An isoleucine at the end of a helix is the landmark of this site on a nucleotidyltransferase domain-containing protein from Paenibacillus. Its greasy side chain sits between a lysine and a loop bearing serine and threonine. The binder is an antibody Fv, with VH and VL each numbered sequentially. All structures and outcomes here are computed predictions, and none comes from an assay.

Target sequence: MSIEESIIRQLSSHTYFNCEKLFIRGSYAFNLQNQYSDFDILVVSDDFIDLDIVTRKRILLKSLGENVEIKVDAICLSQKEYSYIFKISTDDSLNELKEVSL

Starting Fv sequence: VH: QVQLVQSGAEVKKPGSSVKVSCKASGGTDKKLVISWVRQAPGQGLEWMGWILPYYGFPNYAQKFQGRVIITADESSNTAYMELNSLKSEDTAVYYCAKVEYRVSEDPDGPVTSYLDIWGQGTMVTVSS VL: DIVLTQTPLSLPVSLGDQASISCRSSQSLLNSDGNNMLHWYLQKPGQSPKLLIYKASNRASGVPDRFSGSGSGTDFTLKISRVEAEDLGVYFCSQSLQSPVFTFGAGTKLELK

That isoleucine is the target's Ile88, met at the start by VH Trp50, VH Tyr101 and VL Pro100. VH CDR-H2 covers a hydrophobic patch of Leu42, Ile53, Ile75, Leu77 and Ile85, bordered by Glu81, while CDR-H3 offers backbone hydrogen bonds to Lys87. Binder residues always carry a VH or VL label, and each mutant is compared with the baseline, the best design so far.

## VH T28I and Y55F

This mutant is predicted to bind more tightly than the starting Fv and becomes the baseline. VH position 28 has no steady target contact with either side chain. VH Tyr55 lies against Leu77, Glu81 and Ile85 and hydrogen-bonds to Glu81; phenylalanine gives up that bond, keeps the packing and adds Ile53. Meanwhile VH Tyr101 reaches Tyr84, and VH Lys30 forms a salt bridge with Glu81, though close to the like-charged Arg56. A nonpolar ring plausibly suits this patch, but the two substitutions are not separated.

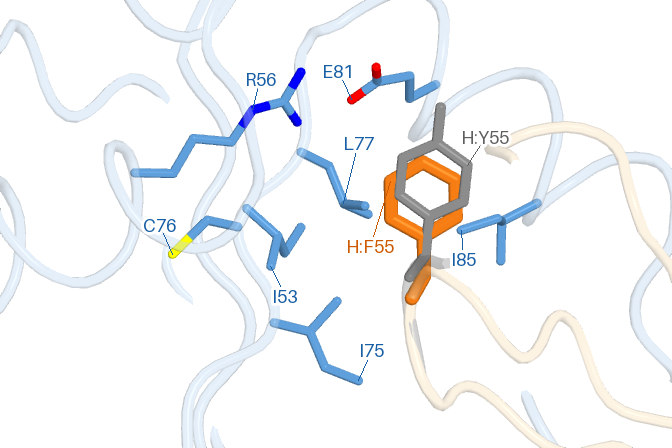
VH Y55F near Ile53, Leu77, Glu81 and Ile85, with the old side chain gray, the new one orange and target residues blue. The close-ups each come from a single predicted structure, whose polar contacts are dashed; the text counts only contacts that most of the models share.

## VH G56T and P110G, VL P100N

The triple mutant ranks higher and is carried forward. VH position 56 only grazes Ile75 before and after, as VH position 110 does Lys87. VL Pro100 rests on Ile88, Ser89 and Thr90, whereas asparagine just brushes Ile88. Elsewhere, VH Trp50 gains Ser89 and the VH Tyr60 backbone hydrogen-bonds to Ser93. These gains may offset the lost packing, but no single substitution can be credited.

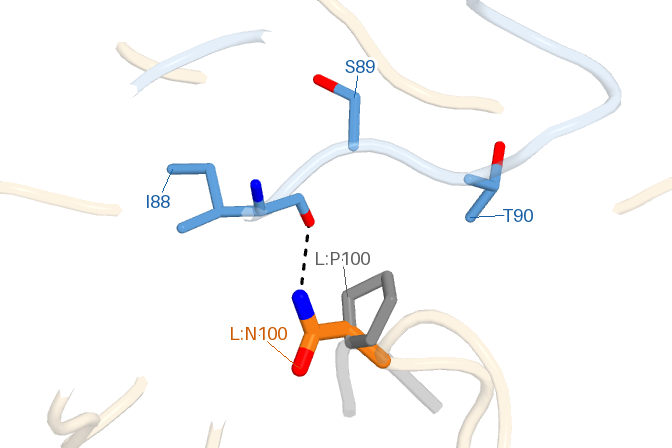
VL P100N beside Ile88, Ser89 and Thr90.

## VH F55H, N59F and G110A

Predicted binding is far weaker, and the baseline stands. The mutant has no reliably modelled complex, so only the old contacts can guide us. Histidine makes the ring at VH position 55 more polar, and phenylalanine cannot supply the hydrogen bonds of VH Asn59 to Ser89, Thr90 and Ser93. Either could matter, and a cost from replacing the peripheral VH Gly110 cannot be excluded.

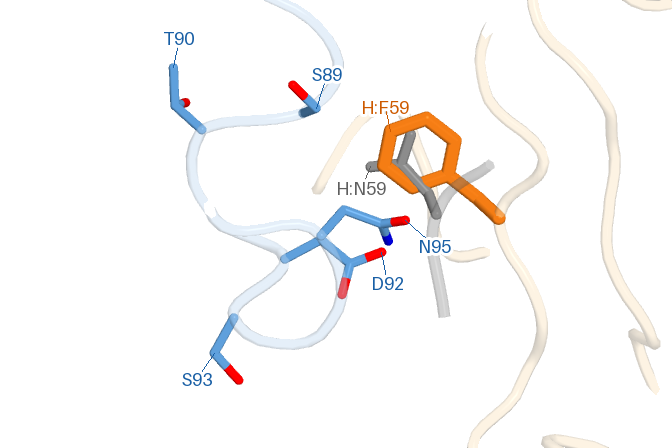
VH N59F near Ser89, Thr90 and Ser93.

## VH V33W

This single substitution ranks much lower and is dropped. VH Val33 scarcely reaches Ile88, and tryptophan packs against it. VH Asn59 also gains packing on Thr90, but VH Tyr101 loses Ile88, VH Phe55 loses Ile53 and the VH Lys30 salt bridge breaks. The bulky indole seems to win its contact by displacing well-placed neighbours.

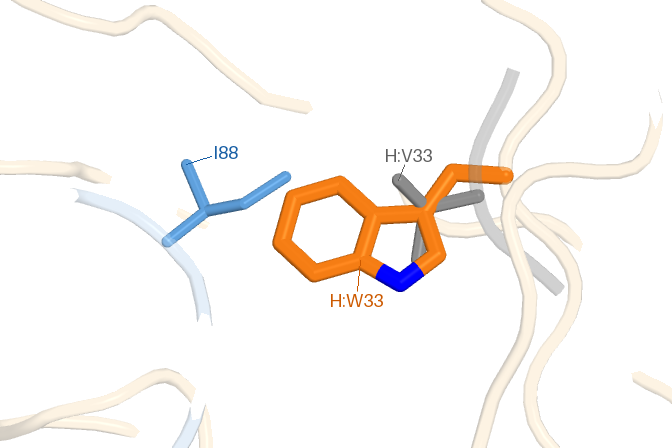
VH V33W next to Ile88.

## VH L52T and F55V

The pair is predicted to bind much more weakly and is set aside. In the baseline, VH Leu52 touches Ile85 and Ile88, while VH Phe55 spans Ile53, Leu77, Glu81 and Ile85. The mutant's placement is uncertain, but both replacements are shorter and branch near the backbone, so they may leave the hydrophobic surface poorly covered.

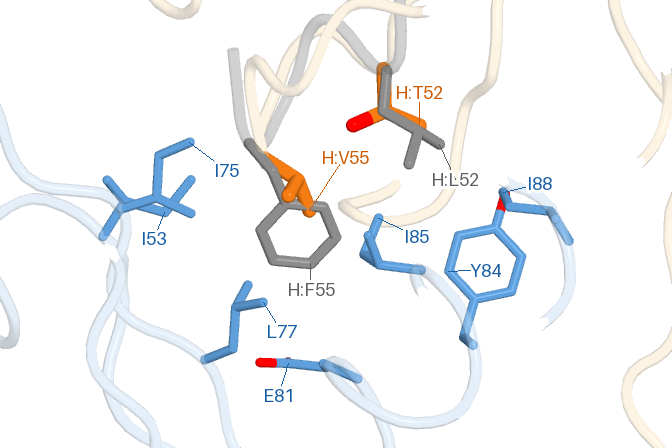
VH L52T and F55V with Ile53, Leu77, Glu81, Ile85 and Ile88.

## VL N100L

With leucine here, the Fv is predicted to bind more tightly, and this mutant becomes the baseline. The glancing contact of VL Asn100 with Ile88 turns into real packing. VL Ser99 gains a hydrogen bond to the Ile88 backbone, although VH Phe57 loses Leu97. Leucine is close to asparagine in size, so the likely advantage is a nonpolar surface facing a nonpolar partner.

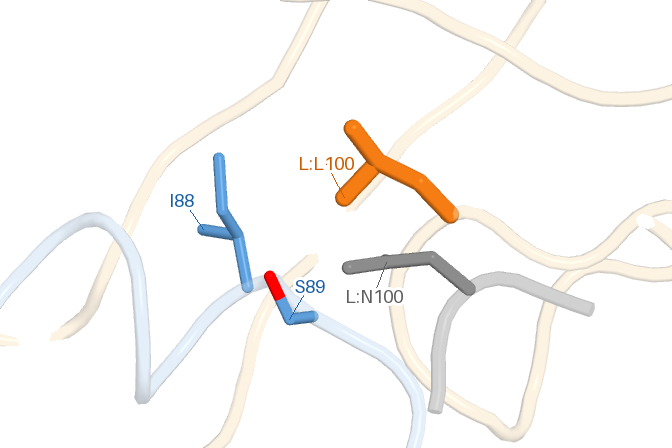
VL N100L beside Ile88 and Ser89.

## VH F55Y and F57I

This combination ranks lower and is not kept. VH Tyr55 preserves the phenylalanine's packing and regains the hydrogen bond to Glu81, but the VH Lys30 salt bridge to that glutamate disappears. At VH position 57, isoleucine keeps Ile75 and Ile85 and exchanges Leu42 for Leu77. VH Asn59 also loses hydrogen bonds to Ser89 and Thr90. Both designs with VH Tyr55 lack the salt bridge, suggesting that hydroxyl and lysine compete for Glu81, though F57I may share the blame.

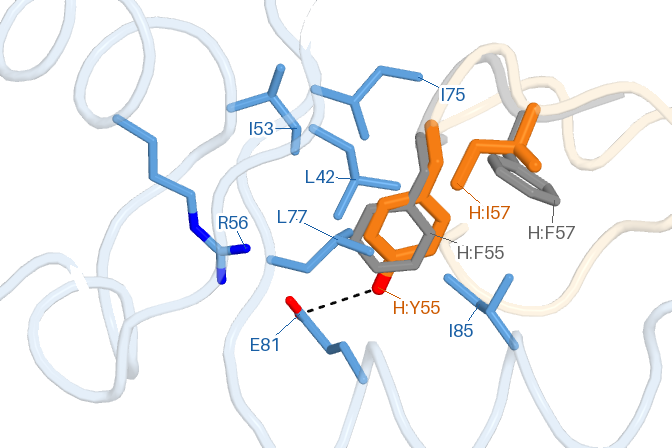
VH F55Y and F57I among Leu42, Ile53, Ile75, Leu77, Glu81 and Ile85.

## VH F55E

Glutamate is predicted to bind far more weakly, leaving the baseline unchanged. Of the ring's packing partners only Leu77 remains, and the new carboxylate lies near Glu81. VH Lys30 moves away from both Glu81 and Arg56, and VH Leu52 loses Ile85. New contacts of VH Lys31 with Tyr84 and VH Glu74 with Ile53 do not compensate. Charge repulsion and lost hydrophobic cover probably act together.

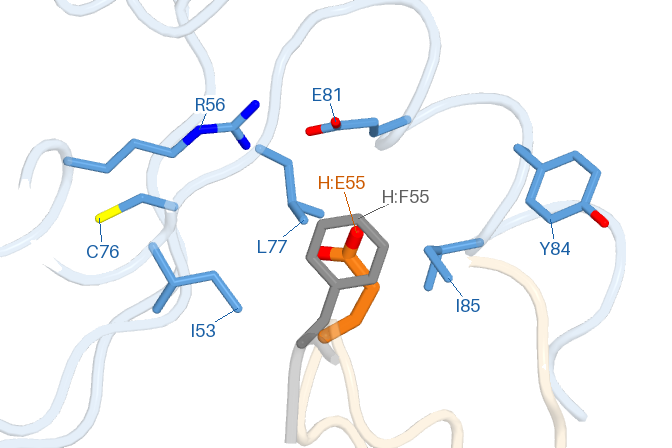
VH F55E near Ile53, Leu77, Glu81 and Ile85.

## VH W50L and D106S

The mutant ranks far below the baseline and is discarded, with no dependable binding geometry. VH Trp50 normally lies across Ile88 and Ser89, and leucine offers less surface. VH Asp106 binds Lys87 through its backbone, which serine could also do unless the loop changes shape. The lost indole is therefore the likelier cause, though it is not tested alone.

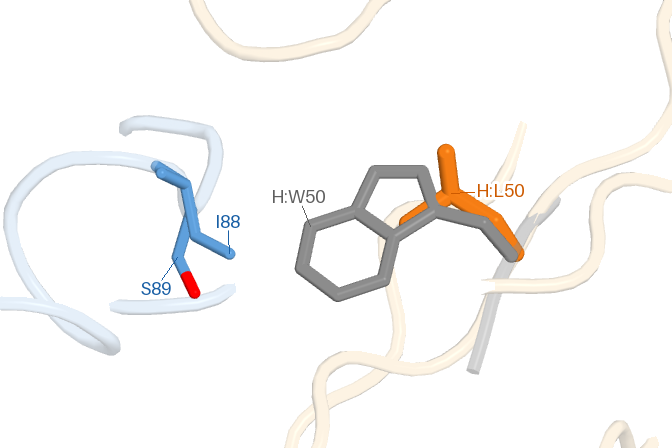
VH W50L near Ile88 and Ser89, with the mutant laid onto the earlier design's pose.

## VH W50V and Y54S

Much weaker binding is predicted for this pair, so the baseline stays. The substitutions remove the indole from Ile88 and Ser89 and the VH Tyr54 ring from Ile53, and the resulting complex is too uncertain to read. Both mutants that shrink VH Trp50 fare badly, consistent with a need for its broad face, but each carries another change.

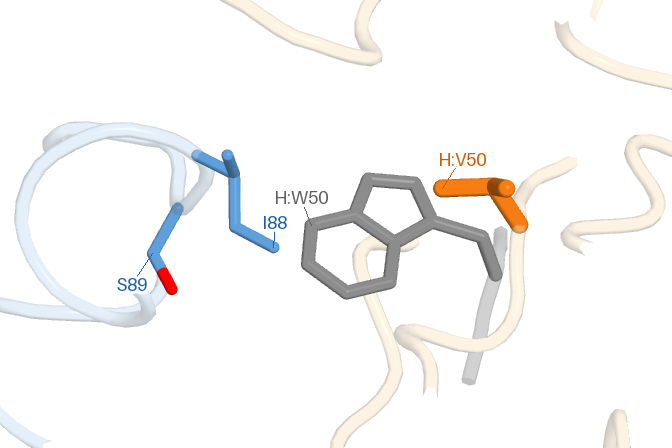
VH W50V beside Ile88 and Ser89.

## VH V33T, F55Q and G109D

Together these rank much lower and are rejected. No trustworthy pose emerges. Threonine adds polarity at the fringe of Ile88, glutamine puts an amide where VH Phe55 covers the hydrophobic patch, and aspartate may restrict the backbone with which VH Gly109 binds Lys87. Their separate costs are unknown.

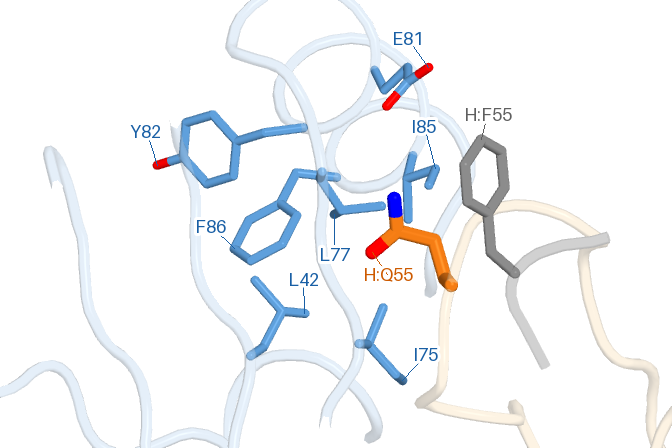
VH F55Q near Leu77, Glu81 and Ile85, with the mutant superposed on the earlier design's pose.

## VH S104G and VL S99V

This mutant is predicted to bind far more weakly and is not retained. VH position 104 keeps its backbone hydrogen bond to Lys87. VL Val99 still packs on Ile88 but lacks the hydroxyl with which serine binds that residue's backbone. The missing bond, or a looser CDR-H3, may contribute, but so small a contact change does not fully explain so large a drop.

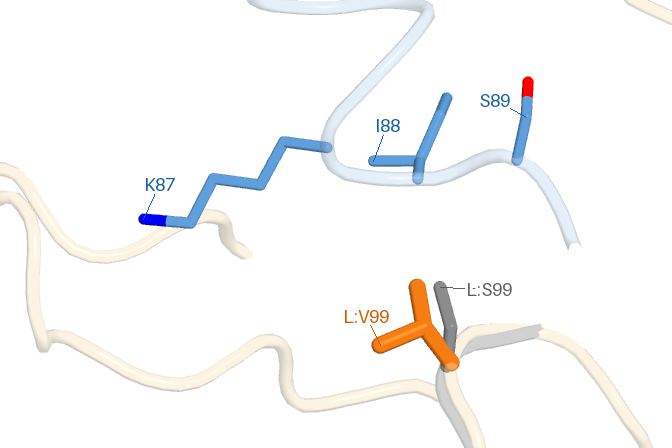
VL S99V beside Lys87, Ile88 and Ser89.

## VH K30L and Y54I

The double mutant ranks far lower, and the baseline holds. VH Leu30 makes no lasting target contact, shedding the unfavourable approach to Arg56 but also the salt bridge to Glu81. VH Ile54 only skims Ile53, where tyrosine packs, and VH Leu52 loses Ile88. Added aliphatic surface apparently helps little when it fails to reach the target.

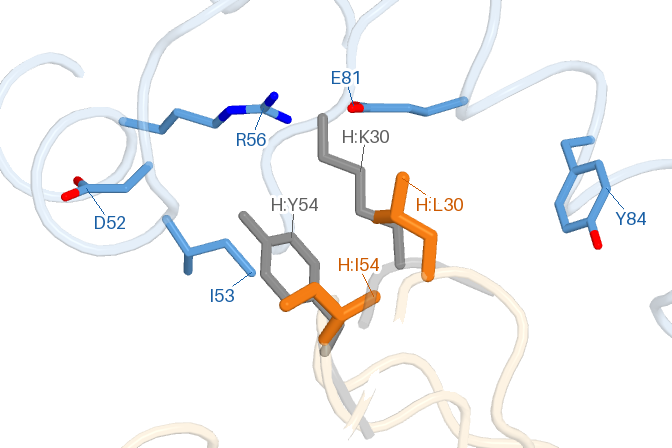
VH K30L and Y54I near Ile53, Arg56 and Glu81.

## VH T56S and G110P

These substitutions are predicted to bind more tightly and are kept. VH Ser56 grazes Ile75 just as threonine does, and VH position 110, back to its original proline, has no steady contact before or after. The contacts do not explain the gain, although proline might stiffen CDR-H3.

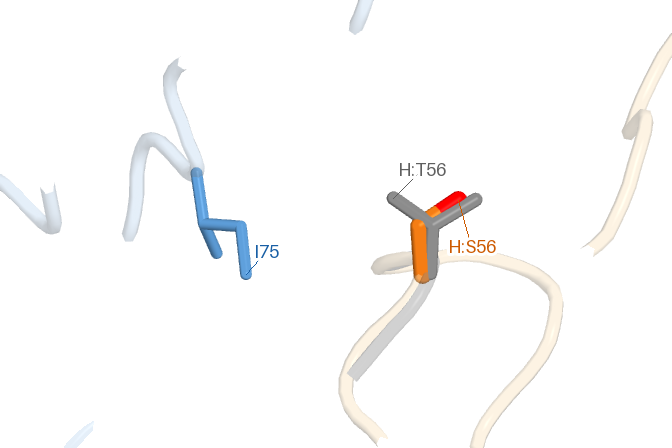
VH T56S next to Ile75.

This last mutant is the best overall. It carries VH T28I, Y55F and G56S with VL P100L, ranks far above the starting Fv and has a confidently predicted interface.

Final Fv sequence: VH: QVQLVQSGAEVKKPGSSVKVSCKASGGIDKKLVISWVRQAPGQGLEWMGWILPYFSFPNYAQKFQGRVIITADESSNTAYMELNSLKSEDTAVYYCAKVEYRVSEDPDGPVTSYLDIWGQGTMVTVSS VL: DIVLTQTPLSLPVSLGDQASISCRSSQSLLNSDGNNMLHWYLQKPGQSPKLLIYKASNRASGVPDRFSGSGSGTDFTLKISRVEAEDLGVYFCSQSLQSLVFTFGAGTKLELK

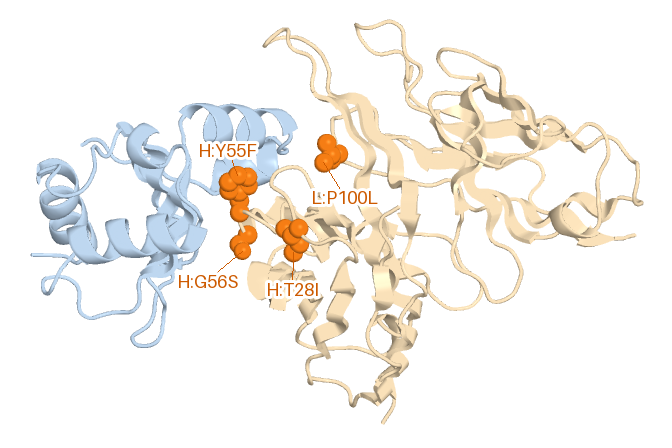
The final complex, with the target pale blue, the binder pale orange and side chains that differ from the start as orange spheres.

The predictions favor a binder that surrounds Ile88 with fitted nonpolar surfaces, here VH Trp50, VH Leu52, VH Tyr101 and VL Leu100. They favor aromatic rings over the hydrophobic patch, with VH Tyr54 on Ile53 and phenylalanines at VH positions 55 and 57. The polar rim appears to need a positive VH Lys30 for Glu81, the VH Asn59 amide for Ser89, Thr90 and Ser93, the VL Ser99 hydroxyl for the Ile88 backbone, and CDR-H3 backbone groups for Lys87.

The clearest things to avoid, each tested alone, are a negative charge at VH position 55 and tryptophan's bulk at VH position 33. Shrinking the aromatic side chains or removing the polar partners also looks unfavourable, though that evidence comes from combined substitutions.